Researcher: The target is a putative transcriptional regulator from Actinomycetes.

Target sequence: MEDGVTLPQFRMLVVLSTQGATNLVALAELLQVAPSTAMRMVDRLIAAGLADRQINPDNRRETLLQLTADGRRMVEDVTARRRAEIAAIVERLAPTQRAALVDALTAFNEAGGEPPVPAASDSELHPLGWTTV

Starting antibody Fv: VH: QVQLVQSGAEVKKPGASVKVSCKASGYTFTSSIMVWVRQAPGQGLEWMGDLHPKEGYAFYSENFKGRVTMTRDTSTSTVYMELSSLRSEDTAVYYCARDNVRLDVVDHWGQGTLVTVSS VL: DIQMTQSPSSLSASVGDRVTITCQASQDIESLLSWYQQKPGKAPKLLIYYADRLEDGVPSRFSGSGSGQDYTLTISSLQPEDFATYYCLQIWSLPDTFGQGTKLEIK

Co-folded model of the target and the binder:
């Protein structure tokens, strides 16, 4: 909830960022919440100026939801801050600790049936929010 | 600083209507949600609905649907709540409150407006 | 609708006591839970938001905790001015719902 966004707000912003314009039902399904919950989340983002409604150009009876420029900027800013925070933590680790962390994450990914990832630095490895969306 | 100033106390007879105003200052009126909450004497807080000032639409509690209407005037930064077909059970203090949608919190409240419904 | 069940409905405690008040939601509300203090004749005042964030100007003896369905307000060392009724509010899903309130009396 730092810097003007809560975790639920951030999840909605990320979904809209990756999906582009989408309708409420699809958004509720992606977030695995009831439609009344998704509606509340979206209405709050619209009031905050982070999302807006537009009529679907291919179906005038459908309203699509999308990020505003401010909403996209918010996703970018939060993602950059998270990346910087993770980088700062990684830099405080001893080289052997960093290597052990990479080994542990690689083993975790392999146990999950994923192919090994090249030893990249910190920004694109983690499935749980350590990376850009 | 955020301030919400409500209209004064009202005494009404059953069957009448009441319209309470809430004037907002200290923030951008159209960038938040305005909530209405009531509290009957000795009772808890009851959400009545909220109004989205930018677009002017509202969501109402089913307990009041059909009797409550919320409107706003963006030029005066004022929200109105009108409750019709008043009953003695509608005697309560009515509050407006700001939902700070960036922080996901109802963070500021008006001083309250006592509405008394008596024959 | 999400029901918010607050416990206890009332309690008495002495100055200096540690007090806890709980609020249970009928479903996960993703920490979109706030706590309010209301004194007689006054509007509610925000204490805690997003389950555990202290509002500016609120004394540090107040703290919040919890996640999912279960939330707690703690007053670490009760003061005479803490006599009030306390409410939780969820705003995760429409309709917004309050707990029933907890009346705190100081012995």
């Amino acid at each position: 909830m730092e810097d003007g966004v809560t975790l639920p707000q951030f999840r909605m912003l990320v979904v809209l960022s990756t999906q582009g314009a989408t309708n409420l039902v699809a958004l509720a399904e992606l977030l695995q919440v009831a439609p009344s919950t998704a509606m509340r989340m979206v209405d709050r983002l619209i009031a905050a100026g982070l999302a807006d409604r537009q009529i679907n150009p291919d179906n005038r009876r459908e309203t699509l939801l999308q990020l505003t420029a401010d909403g996209r900027r918010m996703v970018e800013d939060v993602t950059a801050r998270r990346r910087a925070e993770i980088a700062a933590i990684v830099e405080r680790l001893a080289p052997t600790q960093r290597a052990a962390l990479v080994d542990a994450l690689t083993a975790f990914n392999e146990a999950g049936g994923e192919p090994p990832v090249p030893a990249a630095s910190d920004s694109e490895l983690h499935p749980l929010g350590w990376t850009t969306v | 600083q955020v301030q919400l100033v409500q209209s004064g106390a009202e005494v009404k007879k059953p069957g009448a209507s009441v319209k309470v105003s809430c004037k907002a200052s200290g923030y951008t009126f159209t960038s938040s949600i305005m909530v209405w909450v009531r509290q009957a004497p000795g009772q808890g807080l009851e959400w009545m609905g909220d109004l989205h000032p930018k677009e002017g639409y509202a969501f109402y509690s089913e307990n009041f649907k059909g009797r409550v209407t919320m409107t706003r005037d963006t030029s005066t930064s004022t929200v109105y709540m009108e409750l019709s077909s008043l009953r003695s059970e509608d005697t309560a203090v009515y509050y407006c409150a700001r939902d700070n949608v960036r922080l996901d919190v109802v963070d500021h409240w008006g001083q309250g407006t006592l509405v008394t419904v008596s024959s | 609708d999400i029901q918010m069940t607050q416990s206890p409905s009332s309690l008495s405690a002495s100055v200096g006591d540690r007090v806890t008040i709980t609020c249970q939601a009928s479903q996960d509300i993703e920490s979109l839970l706030s706590w309010y203090q209301q004194k007689p004749g006054k509007a509610p005042k925000l204490l805690i938001y997003y389950a555990d964030r202290l509002e500016d100007g609120v004394p540090s003896r107040f703290s919040g905790s919890g996640s999912g369905q279960d939330y707690t307000l703690t007053i670490s060392s009760l003061q005479p001015e803490d006599f009030a009724t306390y409410y939780c509010l969820q705003i995760w899903s429409l309709p917004d719902t309050f707990g029933q309130g907890t009346k705190l009396e100081i012995k």

Modeller: All structures and outcomes here are computed predictions, and none has been confirmed by experiment.

Researcher: Numbering each chain sequentially, what does VL leucine 32 to tyrosine do in CDR-L1?

Modeller: It ranks about level with the start and is not kept. Leucine rests against target Pro8. Tyrosine preserves that contact and hydrogen-bonds to target Thr6, but VH Asp104 loses its own bond to Thr6, so the changes may cancel.

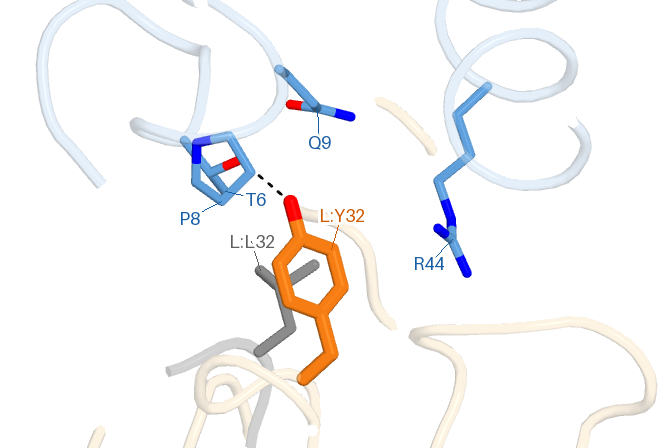
VL leucine 32 to tyrosine, with the old side chain gray, the new one orange, and target Thr6, Pro8, Gln9 and Arg44 blue. Here and below, any dashes link polar atoms that lie close in one sampled model; the discussion ignores those that don't recur across predictions.

Researcher: And VH aspartate 50 to asparagine, in CDR-H2?

Modeller: It comes out ahead in the prediction and becomes the best design so far. The aspartate's salt bridge to target Arg40 disappears, while target Arg44 loses its bridge to VH Asp99 and gains a hydrogen bond to the VL Ile91 backbone. Arg40 already pairs with VH Asp99 and VL Asp96, so a neutral amide may ease crowding among negative charges.

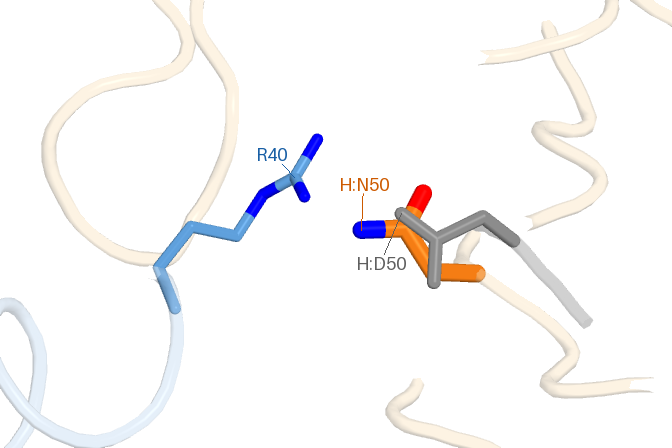
VH aspartate 50 to asparagine, beside target Arg40.

Researcher: What about VH arginine 102 to phenylalanine, in CDR-H3?

Modeller: The prediction hardly moves, so arginine stays. Phenylalanine still lies against target Ala48, but gives up the hydrogen bond to its backbone and the contact with target Leu50. Those interactions appear dispensable.

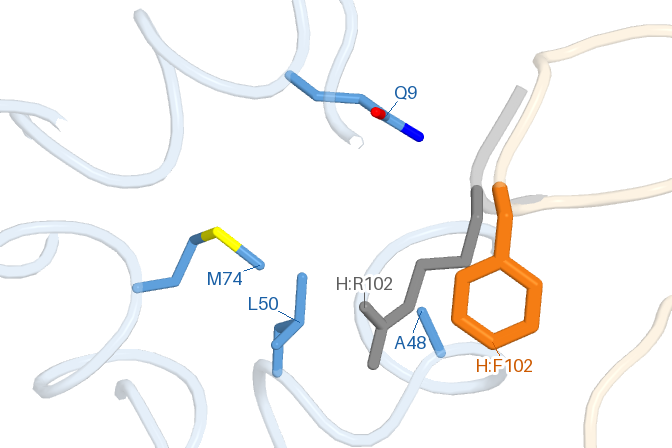
VH arginine 102 to phenylalanine, with target Gln9, Ala48 and Leu50.

Researcher: Suppose VH methionine 34 to isoleucine, in CDR-H1, comes with VL isoleucine 91 to aspartate, in CDR-L3.

Modeller: The modelled interaction gets stronger, and both substitutions carry forward. VL Asp91 keeps the backbone hydrogen bond to target Arg44 and adds packing and a salt bridge there, while VH Asp99 regains its bridge to Arg44. VH residue 34 has no consistent target contact in either form. The new charge pair is a plausible cause, but this variant cannot separate the substitutions.

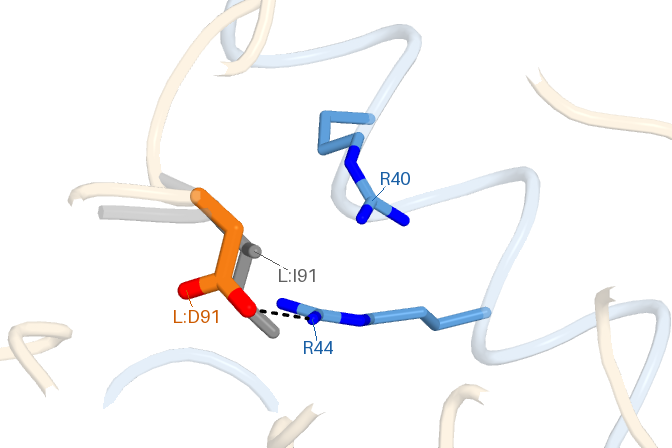
VL isoleucine 91 to aspartate, with target Arg40 and Arg44.

Researcher: How does VH valine 101 to glutamine fare, in CDR-H3?

Modeller: It ranks far lower and is dropped. Valine fits against Arg44, Ala47 and Ala48 on a target helix. Glutamine keeps the backbone hydrogen bond to target Gln9 but loses the Ala47 contact. An alanine-lined patch probably suits a compact, nonpolar side chain much better than a long, polar one.

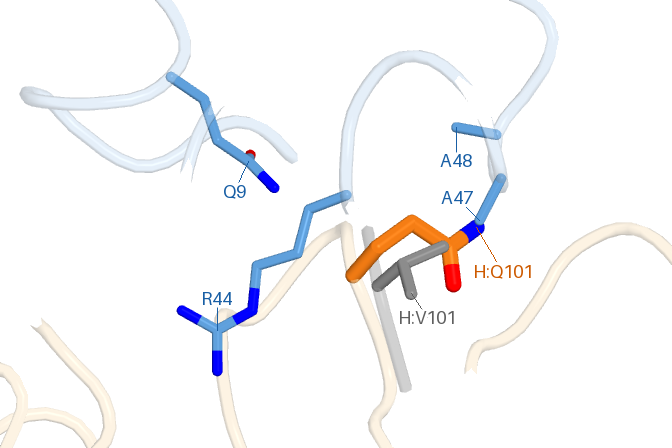
VH valine 101 to glutamine, with target Gln9, Arg44, Ala47 and Ala48.

Researcher: What happens with VL aspartate 91 to valine?

Modeller: That is expected to hurt, so aspartate remains. Valine retains the backbone hydrogen bond and packing with target Arg44, but cannot form the salt bridge. Since VH Ile34 is still present, this suggests that the charge at VL 91 contributes in its own right.

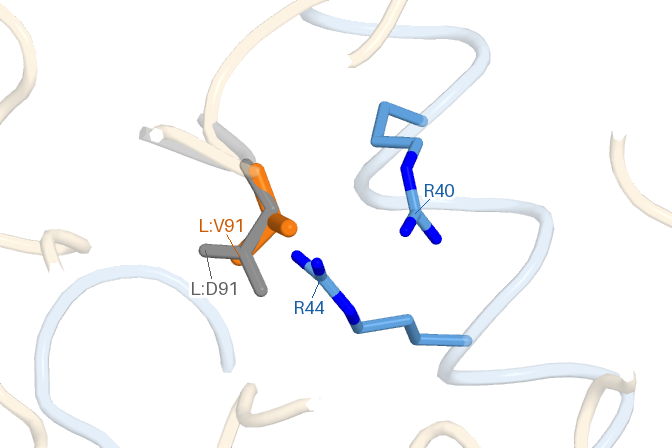
VL aspartate 91 to valine, with target Arg40 and Arg44.

Researcher: And VH valine 101 to tyrosine together with VL aspartate 96 to tryptophan, in CDR-L3?

Modeller: The predicted effect is strongly negative, and neither is kept. Beforehand, VH Val101 sits against the target helix and VL Asp96 forms a salt bridge with target Arg40. The variant cannot be placed reliably on the target, so its contacts are unknown. Added bulk at either site, or the lost charge, could be responsible.

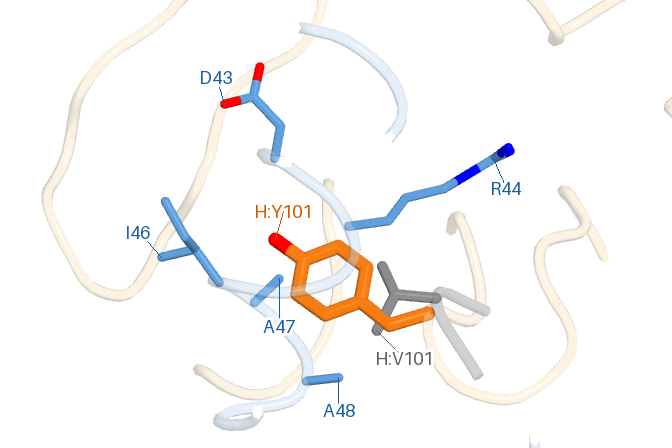
VH valine 101 to tyrosine, laid onto the earlier design's pose, with target Asp43, Arg44, Ile46, Ala47 and Ala48.

Researcher: What does VL tryptophan 92 to serine do, also in CDR-L3?

Modeller: It ranks about the same, and tryptophan stays. The large ring covers target Pro8, Val33, Thr37 and Met41, whereas serine only grazes the surface. New contacts elsewhere may compensate: VL Glu30 meets target Pro8, VL Tyr50 hydrogen-bonds to the backbone of target Leu7, and VH Arg102 reaches target Leu50.

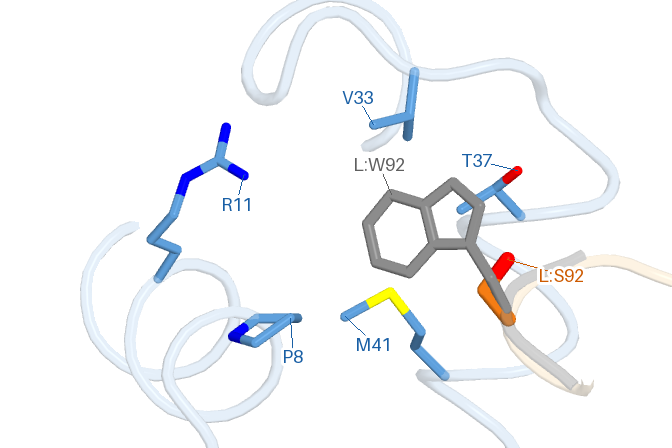
VL tryptophan 92 to serine, with target Pro8, Val33, Thr37 and Met41.

Researcher: How about VH phenylalanine 59 to lysine, in CDR-H2?

Modeller: The predicted effect is neutral, so it is not adopted. Both side chains lean on target Met39. Lysine adds a salt bridge to target Asp43 but also comes near target Arg53, where repulsion between positive charges may offset the gain.

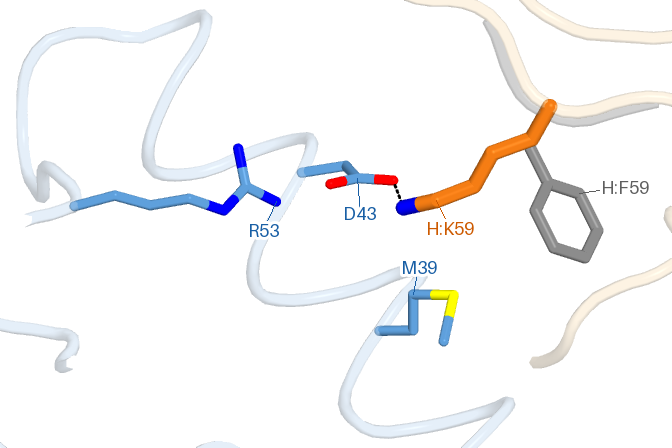
VH phenylalanine 59 to lysine, with target Met39, Asp43 and Arg53.

Researcher: And VH aspartate 104 to glycine, in CDR-H3?

Modeller: It comes out level with the best design so far, which stands. Aspartate hydrogen-bonds to target Thr6 and Gln9 and forms a salt bridge with target Arg44. Glycine loses these, while VH Arg102 picks up target Leu50. The contacts do not explain why so much can go at so little cost.

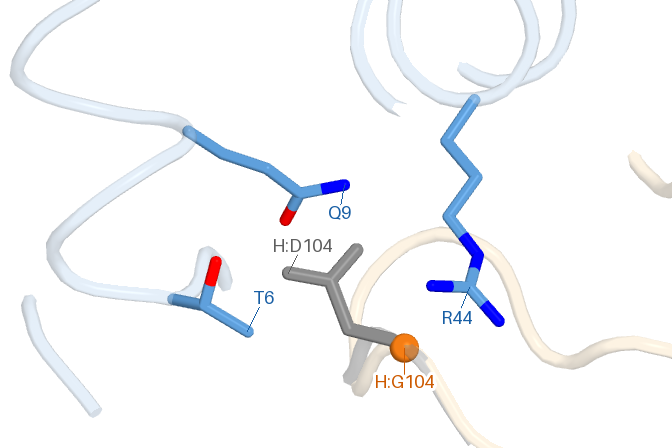
VH aspartate 104 to glycine, with target Thr6, Gln9 and Arg44.

Researcher: What about VL leucine 32 to valine?

Modeller: The modelled interaction is essentially unchanged, and leucine is retained. The shorter valine loses target Pro8 and only brushes target Arg44. With tyrosine also neutral here, this position seems to tolerate a range of sizes.

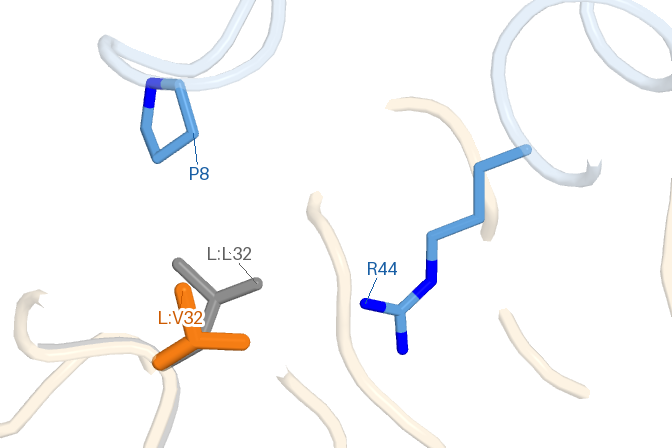
VL leucine 32 to valine, with target Pro8 and Arg44.

Researcher: How does VL aspartate 91 to glutamate compare?

Modeller: It comes out far behind in the prediction and is discarded. Glutamate keeps the backbone hydrogen bond and salt bridge to target Arg44 and even adds a bridge to target Arg40, but the packing against Arg44 is lost. Its extra methylene may fit poorly here. Charge alone seems insufficient, since uncharged valine costs less.

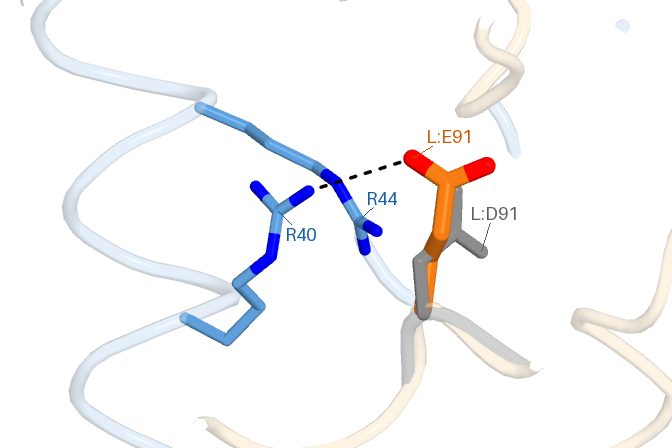
VL aspartate 91 to glutamate, with target Arg40 and Arg44.

Researcher: Suppose VH aspartate 104 to threonine is paired with VL tyrosine 50 to leucine, in CDR-L2.

Modeller: The ranking barely shifts, and neither carries forward. Threonine stays against target Thr6, Gln9 and Arg44, without aspartate's hydrogen bonds or salt bridge. At VL 50, tyrosine's contact with target Pro8 gives way to leucine's with Thr6. As with glycine, the polar interactions of VH 104 look optional.

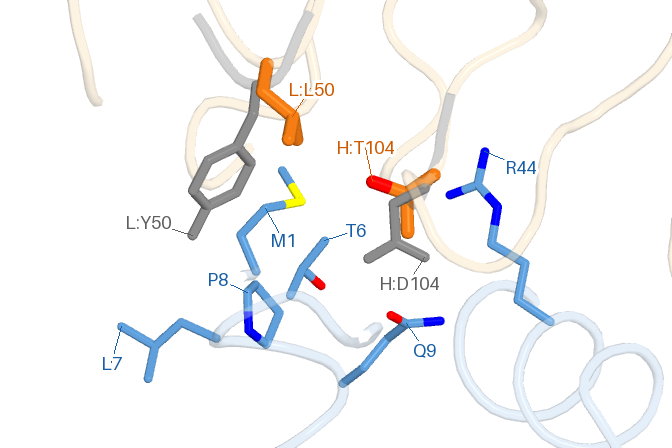
VH aspartate 104 to threonine and VL tyrosine 50 to leucine, with target Thr6, Pro8, Gln9 and Arg44.

Researcher: What does VL leucine 94 to tyrosine do, in CDR-L3?

Modeller: It is expected to help, and this variant becomes the best design so far. Tyrosine keeps leucine's main-chain hydrogen bond with target Ser36 and its packing against target Met39 and Arg40. It also reaches target Asp43 and hydrogen-bonds to it, as VH His52 now does. The ring probably preserves the nonpolar fit while delivering a hydroxyl to the carboxylate.

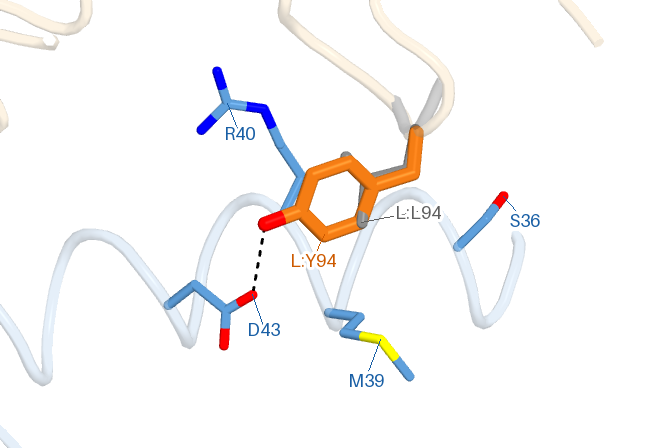
VL leucine 94 to tyrosine, with target Ser36, Met39, Arg40 and Asp43.

Researcher: And VL aspartate 91 to glutamate combined with VL aspartate 96 to glutamine?

Modeller: The modelled interaction gets weaker, so both aspartates stay. Glutamate again bridges target Arg40 and Arg44 while losing the packing on Arg44. Glutamine trades a salt bridge to Arg40 for a hydrogen bond and packing. The drop is smaller than with glutamate alone, perhaps because fewer acids crowd together, though this design also differs by carrying VL Tyr94.

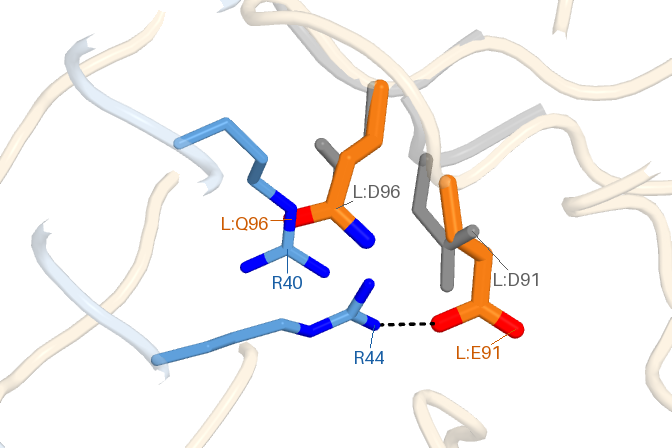
VL aspartate 91 to glutamate and VL aspartate 96 to glutamine, with target Arg40 and Arg44.

Researcher: What happens with VL tyrosine 94 to glycine?

Modeller: It ranks much lower, and tyrosine is kept. Glycine scarcely reaches target Arg40 and loses target Ser36, Met39 and Asp43, and the bond from VH His52 to Asp43 goes too. Removing the side chain probably leaves this patch uncovered and may make the loop more flexible.

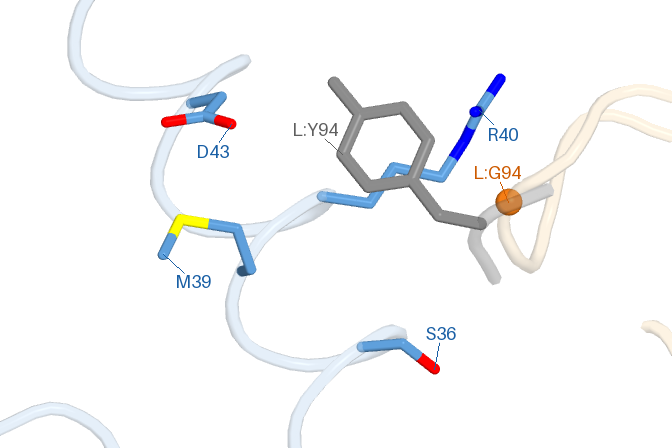
VL tyrosine 94 to glycine, with target Ser36, Met39, Arg40 and Asp43.

Researcher: How about VH arginine 102 to lysine?

Modeller: No real difference is predicted, so arginine remains. In the best design so far it only skims target Gly4, Val5, Thr6 and Gln9, and lysine is similarly detached. Together with the phenylalanine variant, that suggests this side chain contributes little.

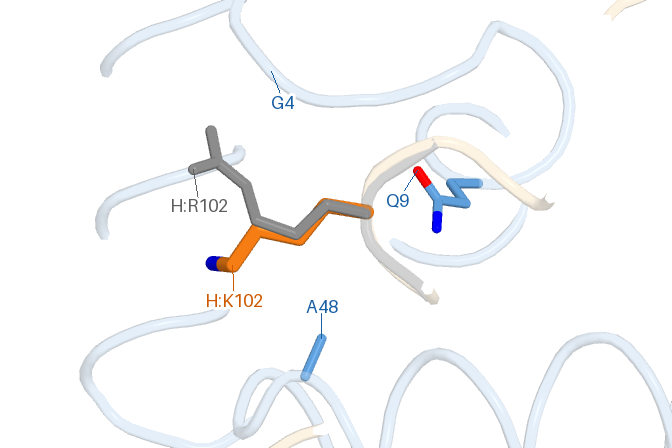
VH arginine 102 to lysine, with target Gly4, Gln9 and Ala48.

Researcher: Which design is best overall?

Modeller: The one combining VH methionine 34 to isoleucine, VH aspartate 50 to asparagine, VL isoleucine 91 to aspartate and VL leucine 94 to tyrosine. It ranks far higher than the start, and its interface is predicted with confidence.

Final design: VH: QVQLVQSGAEVKKPGASVKVSCKASGYTFTSSIIVWVRQAPGQGLEWMGNLHPKEGYAFYSENFKGRVTMTRDTSTSTVYMELSSLRSEDTAVYYCARDNVRLDVVDHWGQGTLVTVSS VL: DIQMTQSPSSLSASVGDRVTITCQASQDIESLLSWYQQKPGKAPKLLIYYADRLEDGVPSRFSGSGSGQDYTLTISSLQPEDFATYYCLQDWSYPDTFGQGTKLEIK

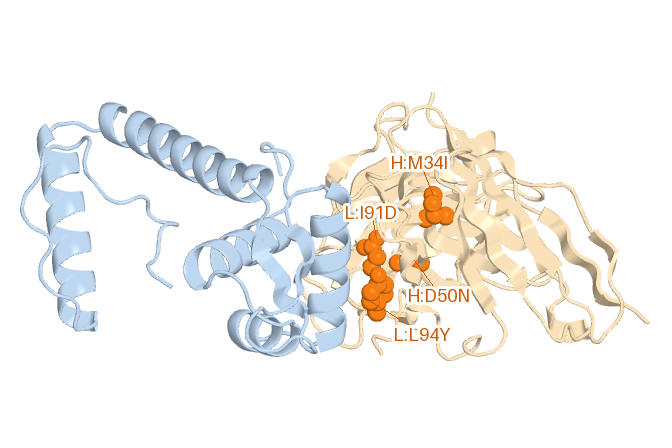
The whole final complex, with the target pale blue, the binder pale orange and the side chains that differ from the start as orange spheres.

Researcher: What does this target want from a binder?

Modeller: The predictions favor a close fit along the target helix from Ser36 to Ala48, carried most clearly by VL 91, VL 94 and VH 101. They favor a short acid, aspartate, at VL 91 against target Arg44. At VL 94 they favor tyrosine, which covers target Met39 and Arg40 and hydrogen-bonds to Asp43. At VH 101 they favor a small, nonpolar valine beside target Ala47 and Ala48. VH Asp99 and VL Asp96 also pair with the target's arginines, though neither is changed alone, while VH 50 does better as a neutral amide.

The predictions argue against glutamate or valine at VL 91, glycine at VL 94 and a long, polar side chain at VH 101, and against placing bulky aromatics at VH 101 and VL 96 together. The substitutions at VL 32, 50 and 92 and at VH 59, 102 and 104 make little predicted difference. Around the target's arginines, the length and placement of an acid appear to matter more than adding salt bridges.